Designing a minibinder against nitrogen regulatory protein P-II

The target was the bacterial nitrogen regulatory protein P-II.

Target sequence: MKLLRVEIIANRSIEEDMHDAFRKAGIVRHYTKFPVVHGVGTSGPRRGDHVWPEENFVLTTYCEEEELDAIVDVVRELKDFFCDEGIKVFVSKAKEIL

Starting binder sequence: SEKMLRRLREKFLRVLRKRAKGMSEEEIEELVDEFIRDLGENFEEGFKLMEKFLKKVAEEMRKYTDDEEEIEKVAEHLQKLFLWAMKMQ

This is the structural model for those sequences.
Amino acid sequence: MKLLRVEIIANRSIEEDMHDAFRKAGIVRHYTKFPVVHGVGTSGPRRGDHVWPEENFVLTTYCEEEELDAIVDVVRELKDFFCDEGIKVFVSKAKEIL
Amino acid sequence: SEKMLRRLREKFLRVLRKRAKGMSEEEIEELVDEFIRDLGENFEEGFKLMEKFLKKVAEEMRKYTDDEEEIEKVAEHLQKLFLWAMKMQ
């Protein structure tokens, strides 16, 4: 059984909506969240000369591949409804030692 | 609910502040606040109220731009936010 670490980086404007969606789908029951982070991503400070850092959050959760598929489905739906908001999802292999 | 209305207001303001170039903060807030107030008073008519709101937004945006494609994209985005709010009720 393969454990996965899912990391979601998203704009704070959709934070509550993401939690609402995960709750409704019955997934991401356990998570760790960094509630306000500032960052400059690939869309960074470069654009003409007026790029303002957005306030983001980082949510991490550990799950099996089946739940990852459900998480991705929910995030795709969020991206469809919140067209201009940045949402990134990263996945890596994990092992729980303790 | 009051929580849903507050969150929807914030999302509408965010879209219009970014994309309704030329409209003042006061103009944007008046448009959004009128809709949110009307929705709160007559929730069962929400889709009709949203249709009227989108027409008003387009009308106001035309005062500042000829880009009908951008106006349509803004309207589509606002509609999606409204649909999400209704879905999650």
């Amino acid at each position: 059984m393969k454990l996965l670490r899912v990391e979601i980086i998203a704009n704070r404007s959709i934070e509550e909506d993401m939690h609402d969606a995960f709750r409704k789908a019955g997934i991401v029951r356990h998570y760790t969240k960094f509630p306000v982070v500032h960052g400059v991503g690939t869309s960074g400070p470069r654009r003409g000369d007026h790029v303002w850092p957005e306030e983001n959050f980082v949510l991490t959760t550990y799950c099996e591949e089946e739940e990852l598929d459900a998480i991705v489905d929910v995030v795709r739906e969020l991206k469809d409804f919140f067209c201009d908001e940045g949402i990134k999802v990263f996945v890596s292999k994990a092992k729980e030692i303790l | 609910s009051e929580k849903m209305l507050r969150r929807l207001r914030e999302k509408f303001l965010r879209v219009l502040r970014k994309r309704a170039k030329g409209m003042s903060e006061e103009e944007i807030e008046e448009l959004v606040d009128e809709f949110i107030r009307d929705l709160g008073e007559n929730f069962e008519e929400g889709f009709k109220l949203m249709e009227k709101f989108l027409k008003k937004v387009a009308e106001e945006m035309r005062k500042y731009t000829d880009d009908e494609e951008e106006i349509e994209k803004v309207a589509e985005h606002l509609q999606k936010l409204f649909l999400w709010a209704m879905k999650m009720q």

All structures and effects on binding described here were predicted by computation, not measured.

The first candidate, L81I+W84V, was predicted to bind far more weakly than the starting design. In the binder's fourth helix, W84 had lain against target D17, A21, E77, L78, F81 and F82 and hydrogen-bonded to that aspartate, while binder L81 had touched target F82. The candidate could not be placed reliably on the target, so its contacts were unknown. Valine probably could not cover the surface that tryptophan had, although this pair alone could not assign the loss. The starting sequence remained the working design.

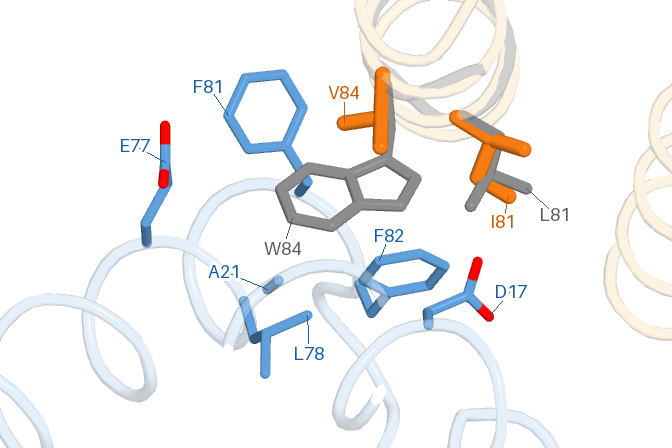
W84V and L81I laid onto the earlier pose near target D17, A21, E77, L78, F81 and F82, with old side chains gray, new ones orange and target residues blue. Each close-up shows one of several predicted models, with close polar atoms joined by dashes; only those that persist from model to model count as bonds in the text.

According to the structural model, R19N left binding about the same. In the binder's first helix, R19 had formed a salt bridge with target D84, which asparagine only grazed. Binder K18 gained a salt bridge with target E85, and binder R17 a backbone hydrogen bond with target R47, perhaps making up the difference. The replacement was not kept.

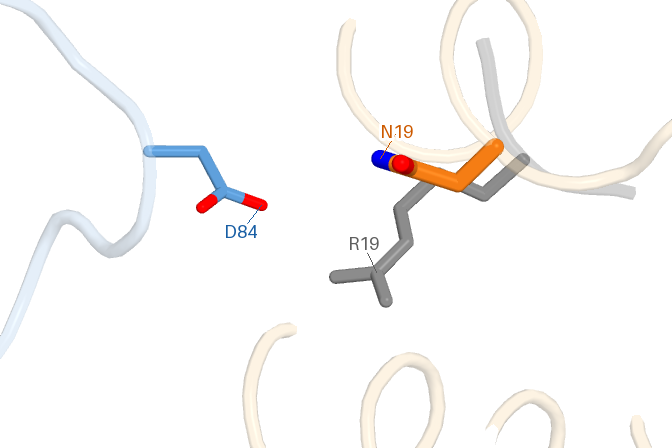
R19N beside target D84.

The modelled interaction of V15A+H77S gained greatly in strength over the working design. Binder H77 had rested against target C83 and D84, whereas serine hydrogen-bonded to the aspartate. Binder position 15 had no lasting target contact before or after. Elsewhere, binder K3 gained a salt bridge with target E16, and binder K11 and R14 gained hydrogen bonds to target S13, while binder K87 lost its backbone hydrogen bond with target K24. The smaller side chains may have let both helices settle better, but neither replacement was tested alone. This candidate became the working design.

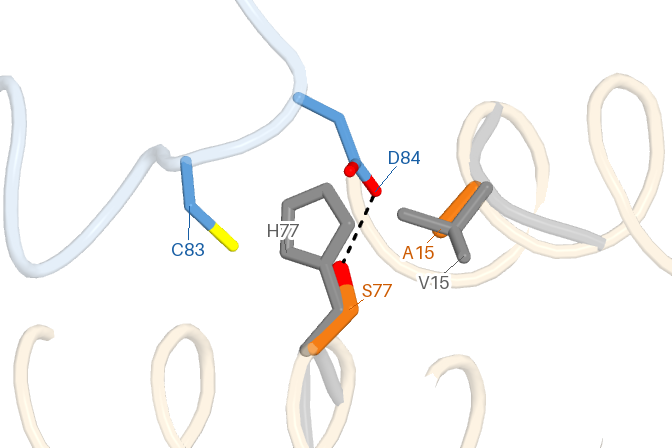
H77S and V15A in the superposed binders, with target C83 and D84.

The prediction for K18P+L83F was impaired binding. Binder K18 had hydrogen-bonded to the backbone of target D84, whereas proline merely brushed target R47. At binder position 83, leucine and phenylalanine alike hardly reached target F81. The bridge from binder K3 to target E16 also disappeared. Proline cannot donate a hydrogen bond and tends to distort helices, which made it the likelier cause. The pair was dropped.

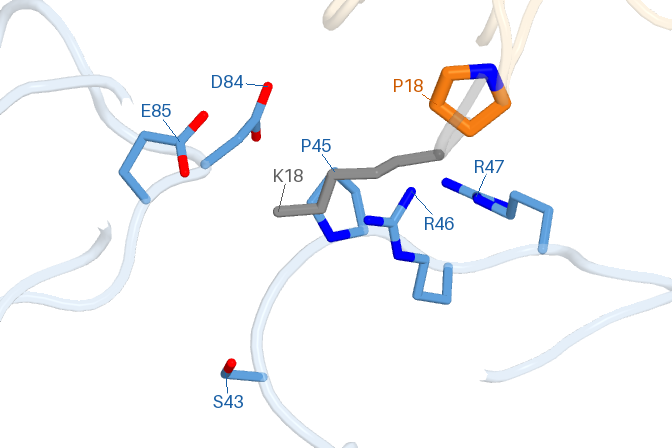
K18P near target R46, R47, D84 and E85.

Judged against the working design, R14Y+L81V greatly diminished predicted binding. Binder R14 had made salt bridges with target E54 and E85 and hydrogen bonds to target N11 and S13. Tyrosine still hydrogen-bonded to target N11 and E54, but brought no positive charge to this acidic patch. Binder V81 touched target F82 as leucine had. The lost salt bridges offered the simplest explanation, though valine, a poor helix former, may have contributed. Neither replacement was retained.

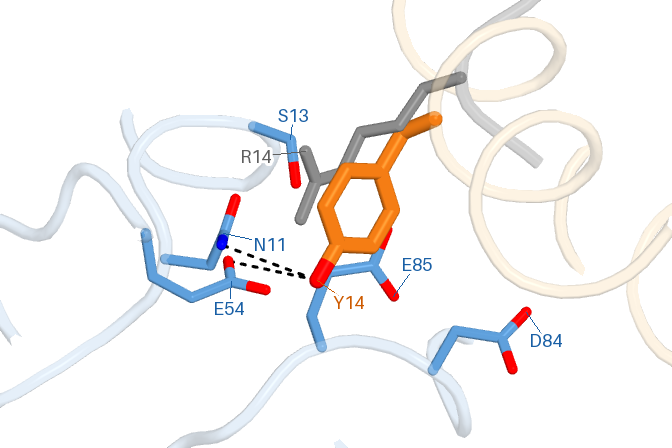
R14Y among target N11, S13, E54, D84 and E85.

The Q79Y candidate was computed to bind about as strongly as the working design. Neither glutamine nor tyrosine made a persistent contact with the target, so the added ring apparently had nothing to engage. The salt bridge between binder K3 and target E16 was lost without evident cost. The working design stayed as it was.

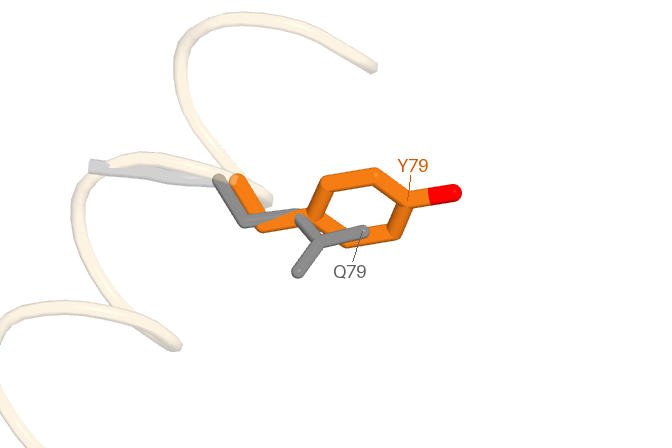
Q79Y, with no target residue near enough to be drawn.

In the structural model, R19N+L81P sharply decreased binding. Binder N19 again gave up the salt bridge with target D84, while binder P81 still touched target F82. Hydrogen bonds vanished from binder K18 and S77 to target D84, and from binder R14 to target S13. Since R19N alone had been tolerated in the starting design, the likely explanation was that proline disturbed the fourth helix and loosened the surrounding interface. The candidate was set aside.

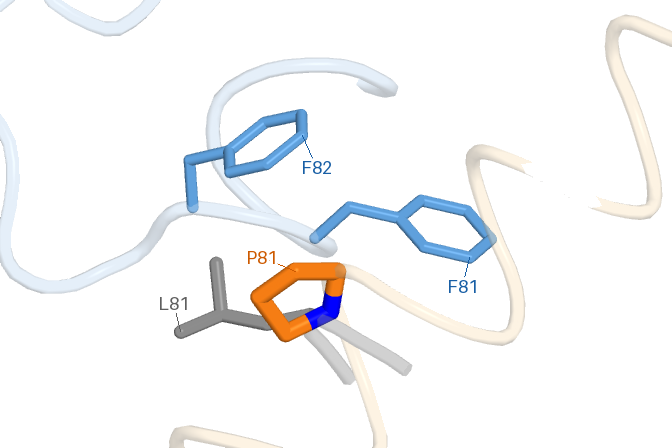
L81P beside target F81 and F82.

The predicted interaction of R14Q+K18Q lost much of its strength against the working design. Binder Q14 only skimmed target S13, and arginine's bridges to target E54 and E85 were gone. Binder Q18 no longer held the backbone of target D84. Glutamine is polar but neutral, and removing both positive charges probably weakened the attraction to these acidic residues. The pair was not carried forward.

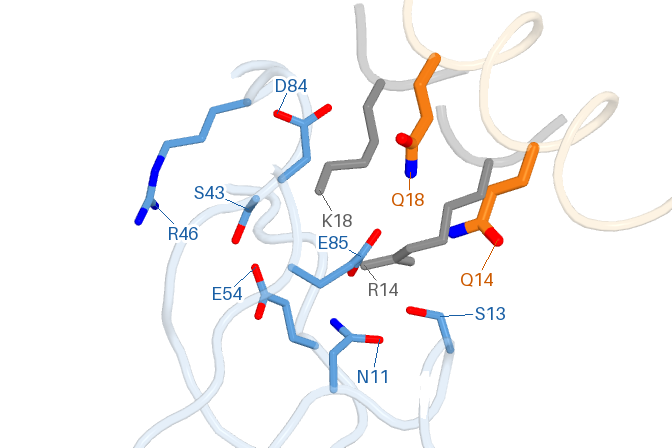
R14Q and K18Q near target N11, S13, E54, D84 and E85.

For K11H, the model returned improved binding. Binder K11 had formed a salt bridge with target D17, hydrogen-bonded to the backbone of target S13 and touched target F82. Histidine instead hydrogen-bonded to target D17 and lay against both that residue and target F82. A compact ring with polar nitrogens plausibly suited a site bordered by a carboxylate and an aromatic group.

Neighbouring contacts shifted too. Binder K3 took over the salt bridge with target D20 from binder R7, and binder R6 gained one with target E16. Hydrogen bonds from binder W84 to target D17 and from binder K80 to the backbone of target D80 were lost. K11H joined V15A and H77S in the working design.

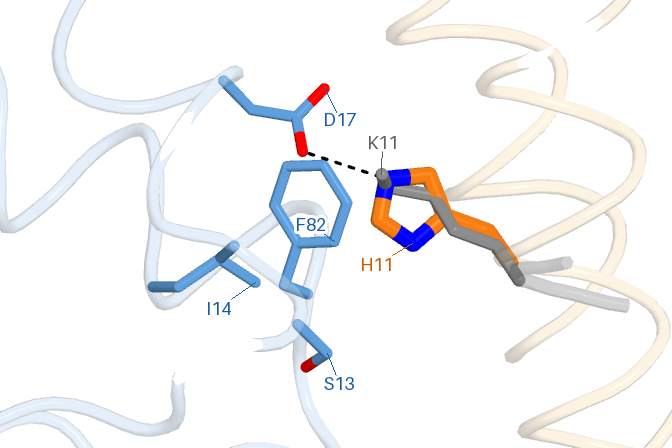
K11H among target S13, I14, D17 and F82.

Compared with this working design, L81I conferred essentially no change in predicted binding. Isoleucine met target F82 just as leucine had, and it was not adopted. Its tolerance here pointed to W84V as the main source of the first candidate's loss, although the binder had changed in the meantime.

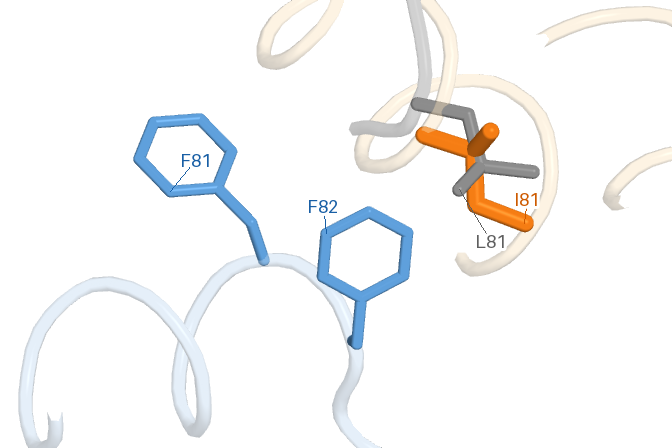
L81I beside target F81 and F82.

The R14Q+K21F candidate was expected to bind more weakly than the working design. Binder Q14 hydrogen-bonded to target S13 and E85, but could not reproduce the salt bridges with target E54 and E85. Binder position 21, in a loop, had no stable target contact with either side chain. Hydrogen bonding alone thus seemed an incomplete substitute for arginine's charge and reach. Both replacements were discarded.

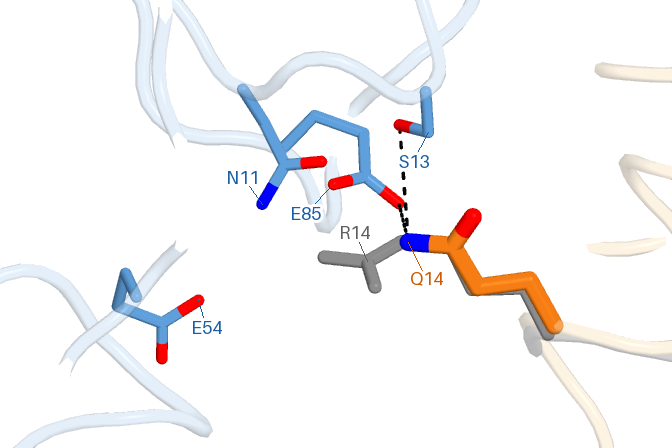
R14Q among target N11, S13, E54 and E85.

According to the model, S77R+K80F greatly decreased binding. Binder R77 exchanged serine's hydrogen bond with target D84 for one to the backbone of target F81, and leaned on target C83. Binder F80 kept lysine's contact with target F81 but not with target C83. Farther away, binder K3 let go of target E16, and binder R14 lost its hydrogen bond to target N11. Extra bulk in the fourth helix may have shifted the binder, but the two effects could not be separated. The working design was unchanged.

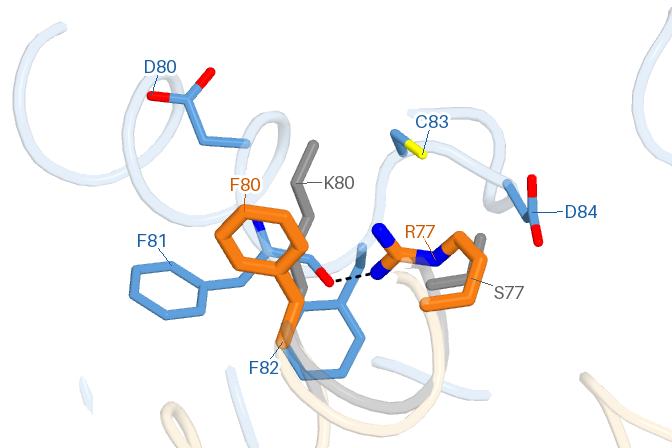
S77R and K80F along target D80, F81, F82, C83 and D84.

The computed interaction of the L81K variant roughly kept the strength of the working design. Lysine still rested on target F82, presumably through the hydrocarbon part of its side chain, although binder K80 lost contact with target C83. Binder position 81 therefore did not appear to require leucine. The replacement was not taken up.

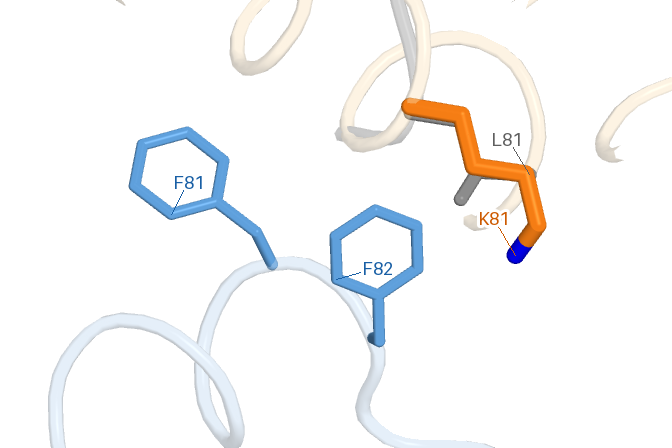
L81K beside target F81 and F82.

The model's output for R6K+S77K was impaired binding. Binder K6 lost arginine's salt bridge with target E16, and binder K3 and R7 lost theirs as well. Binder K77 formed a salt bridge with target D84 in place of serine's hydrogen bond. That new charge pair apparently did not offset the losses around target E16, which could have followed from either replacement. Neither was kept.

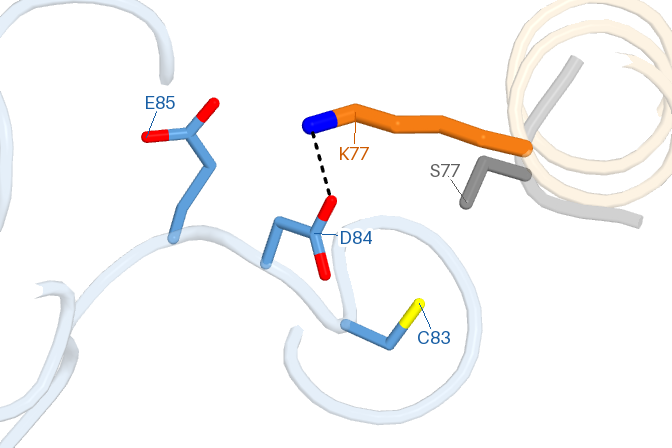
S77K near target C83, D84 and E85.

Set against the working design, R7I+R14F conferred much weaker predicted binding. Binder R7 had formed salt bridges with target E16 and D17 and hydrogen-bonded to the backbone of target S13, whereas isoleucine only lay against target E16. Binder F14 touched target E54, D84 and E85 with none of arginine's polar bonds. Covering carboxylates with nonpolar groups probably cost them water without supplying a partner. The pair was rejected.

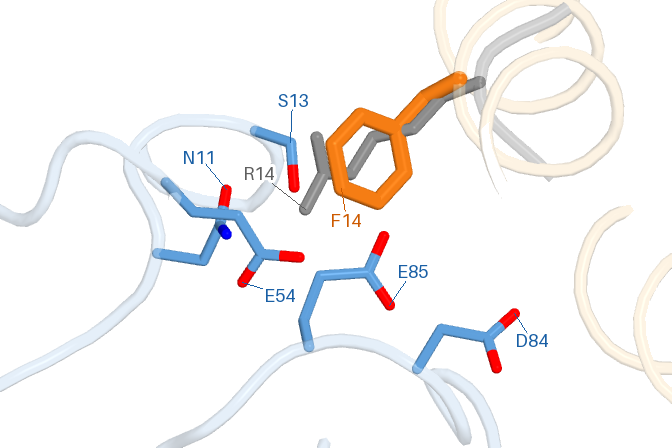
R14F among target N11, S13, E54, D84 and E85.

The R7D+R14N candidate was predicted to bind far more weakly than the working design. Binder D7 lost arginine's salt bridges and placed a negative charge near target D20, while binder N14 managed only a hydrogen bond to target E85. Binder R6 also lost its bridge to target E16. Lost attraction and added repulsion probably acted together, and the candidate was not retained.

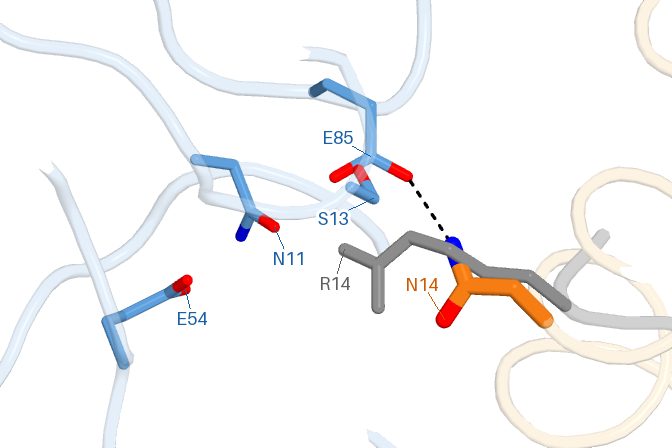
R14N among target N11, S13, E54 and E85.

The best design overall carried K11H+V15A+H77S. It had a confidently modelled interface and was predicted to bind far better than the starting design.

Final binder sequence: SEKMLRRLREHFLRALRKRAKGMSEEEIEELVDEFIRDLGENFEEGFKLMEKFLKKVAEEMRKYTDDEEEIEKVAESLQKLFLWAMKMQ

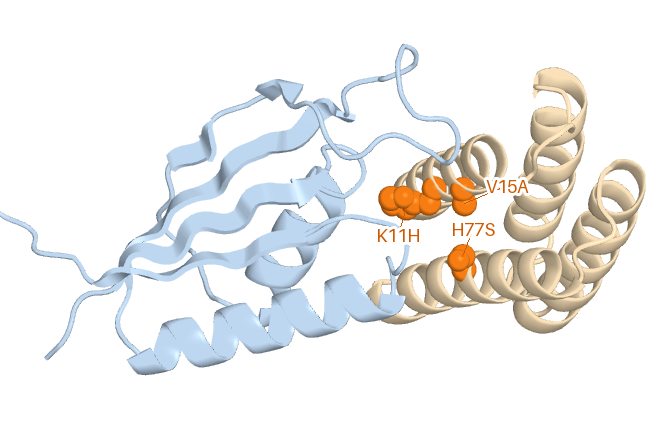
The whole final complex, with the target pale blue, the binder pale orange and the side chains changed by K11H, V15A and H77S as orange spheres.

The predictions favored a first helix that presented positive charge to the target's acidic surface. Binder R14 paired with target E54 and E85, and every candidate that replaced it fared worse, though each carried a second replacement. Binder K3, R6 and R7 served the patch of target E16, D17 and D20, while binder K18 and the more dispensable R19 reached target D84. At binder position 11, histidine was preferred to lysine between target D17 and F82.

On the fourth helix, the predictions favored a large aromatic side chain, W84, over the patch around target L78, F81 and F82, flanked by binder K80, K87 and M88. A small hydrogen-bonding serine at binder position 77, introduced together with alanine at 15, suited target D84, and binder position 81 accepted leucine, isoleucine or lysine. The changes to avoid, all inferred from paired replacements, were proline in either contacting helix, a small residue at binder position 84, added bulk at 77 and 80, and neutral or acidic side chains in place of the arginines at 7 and 14.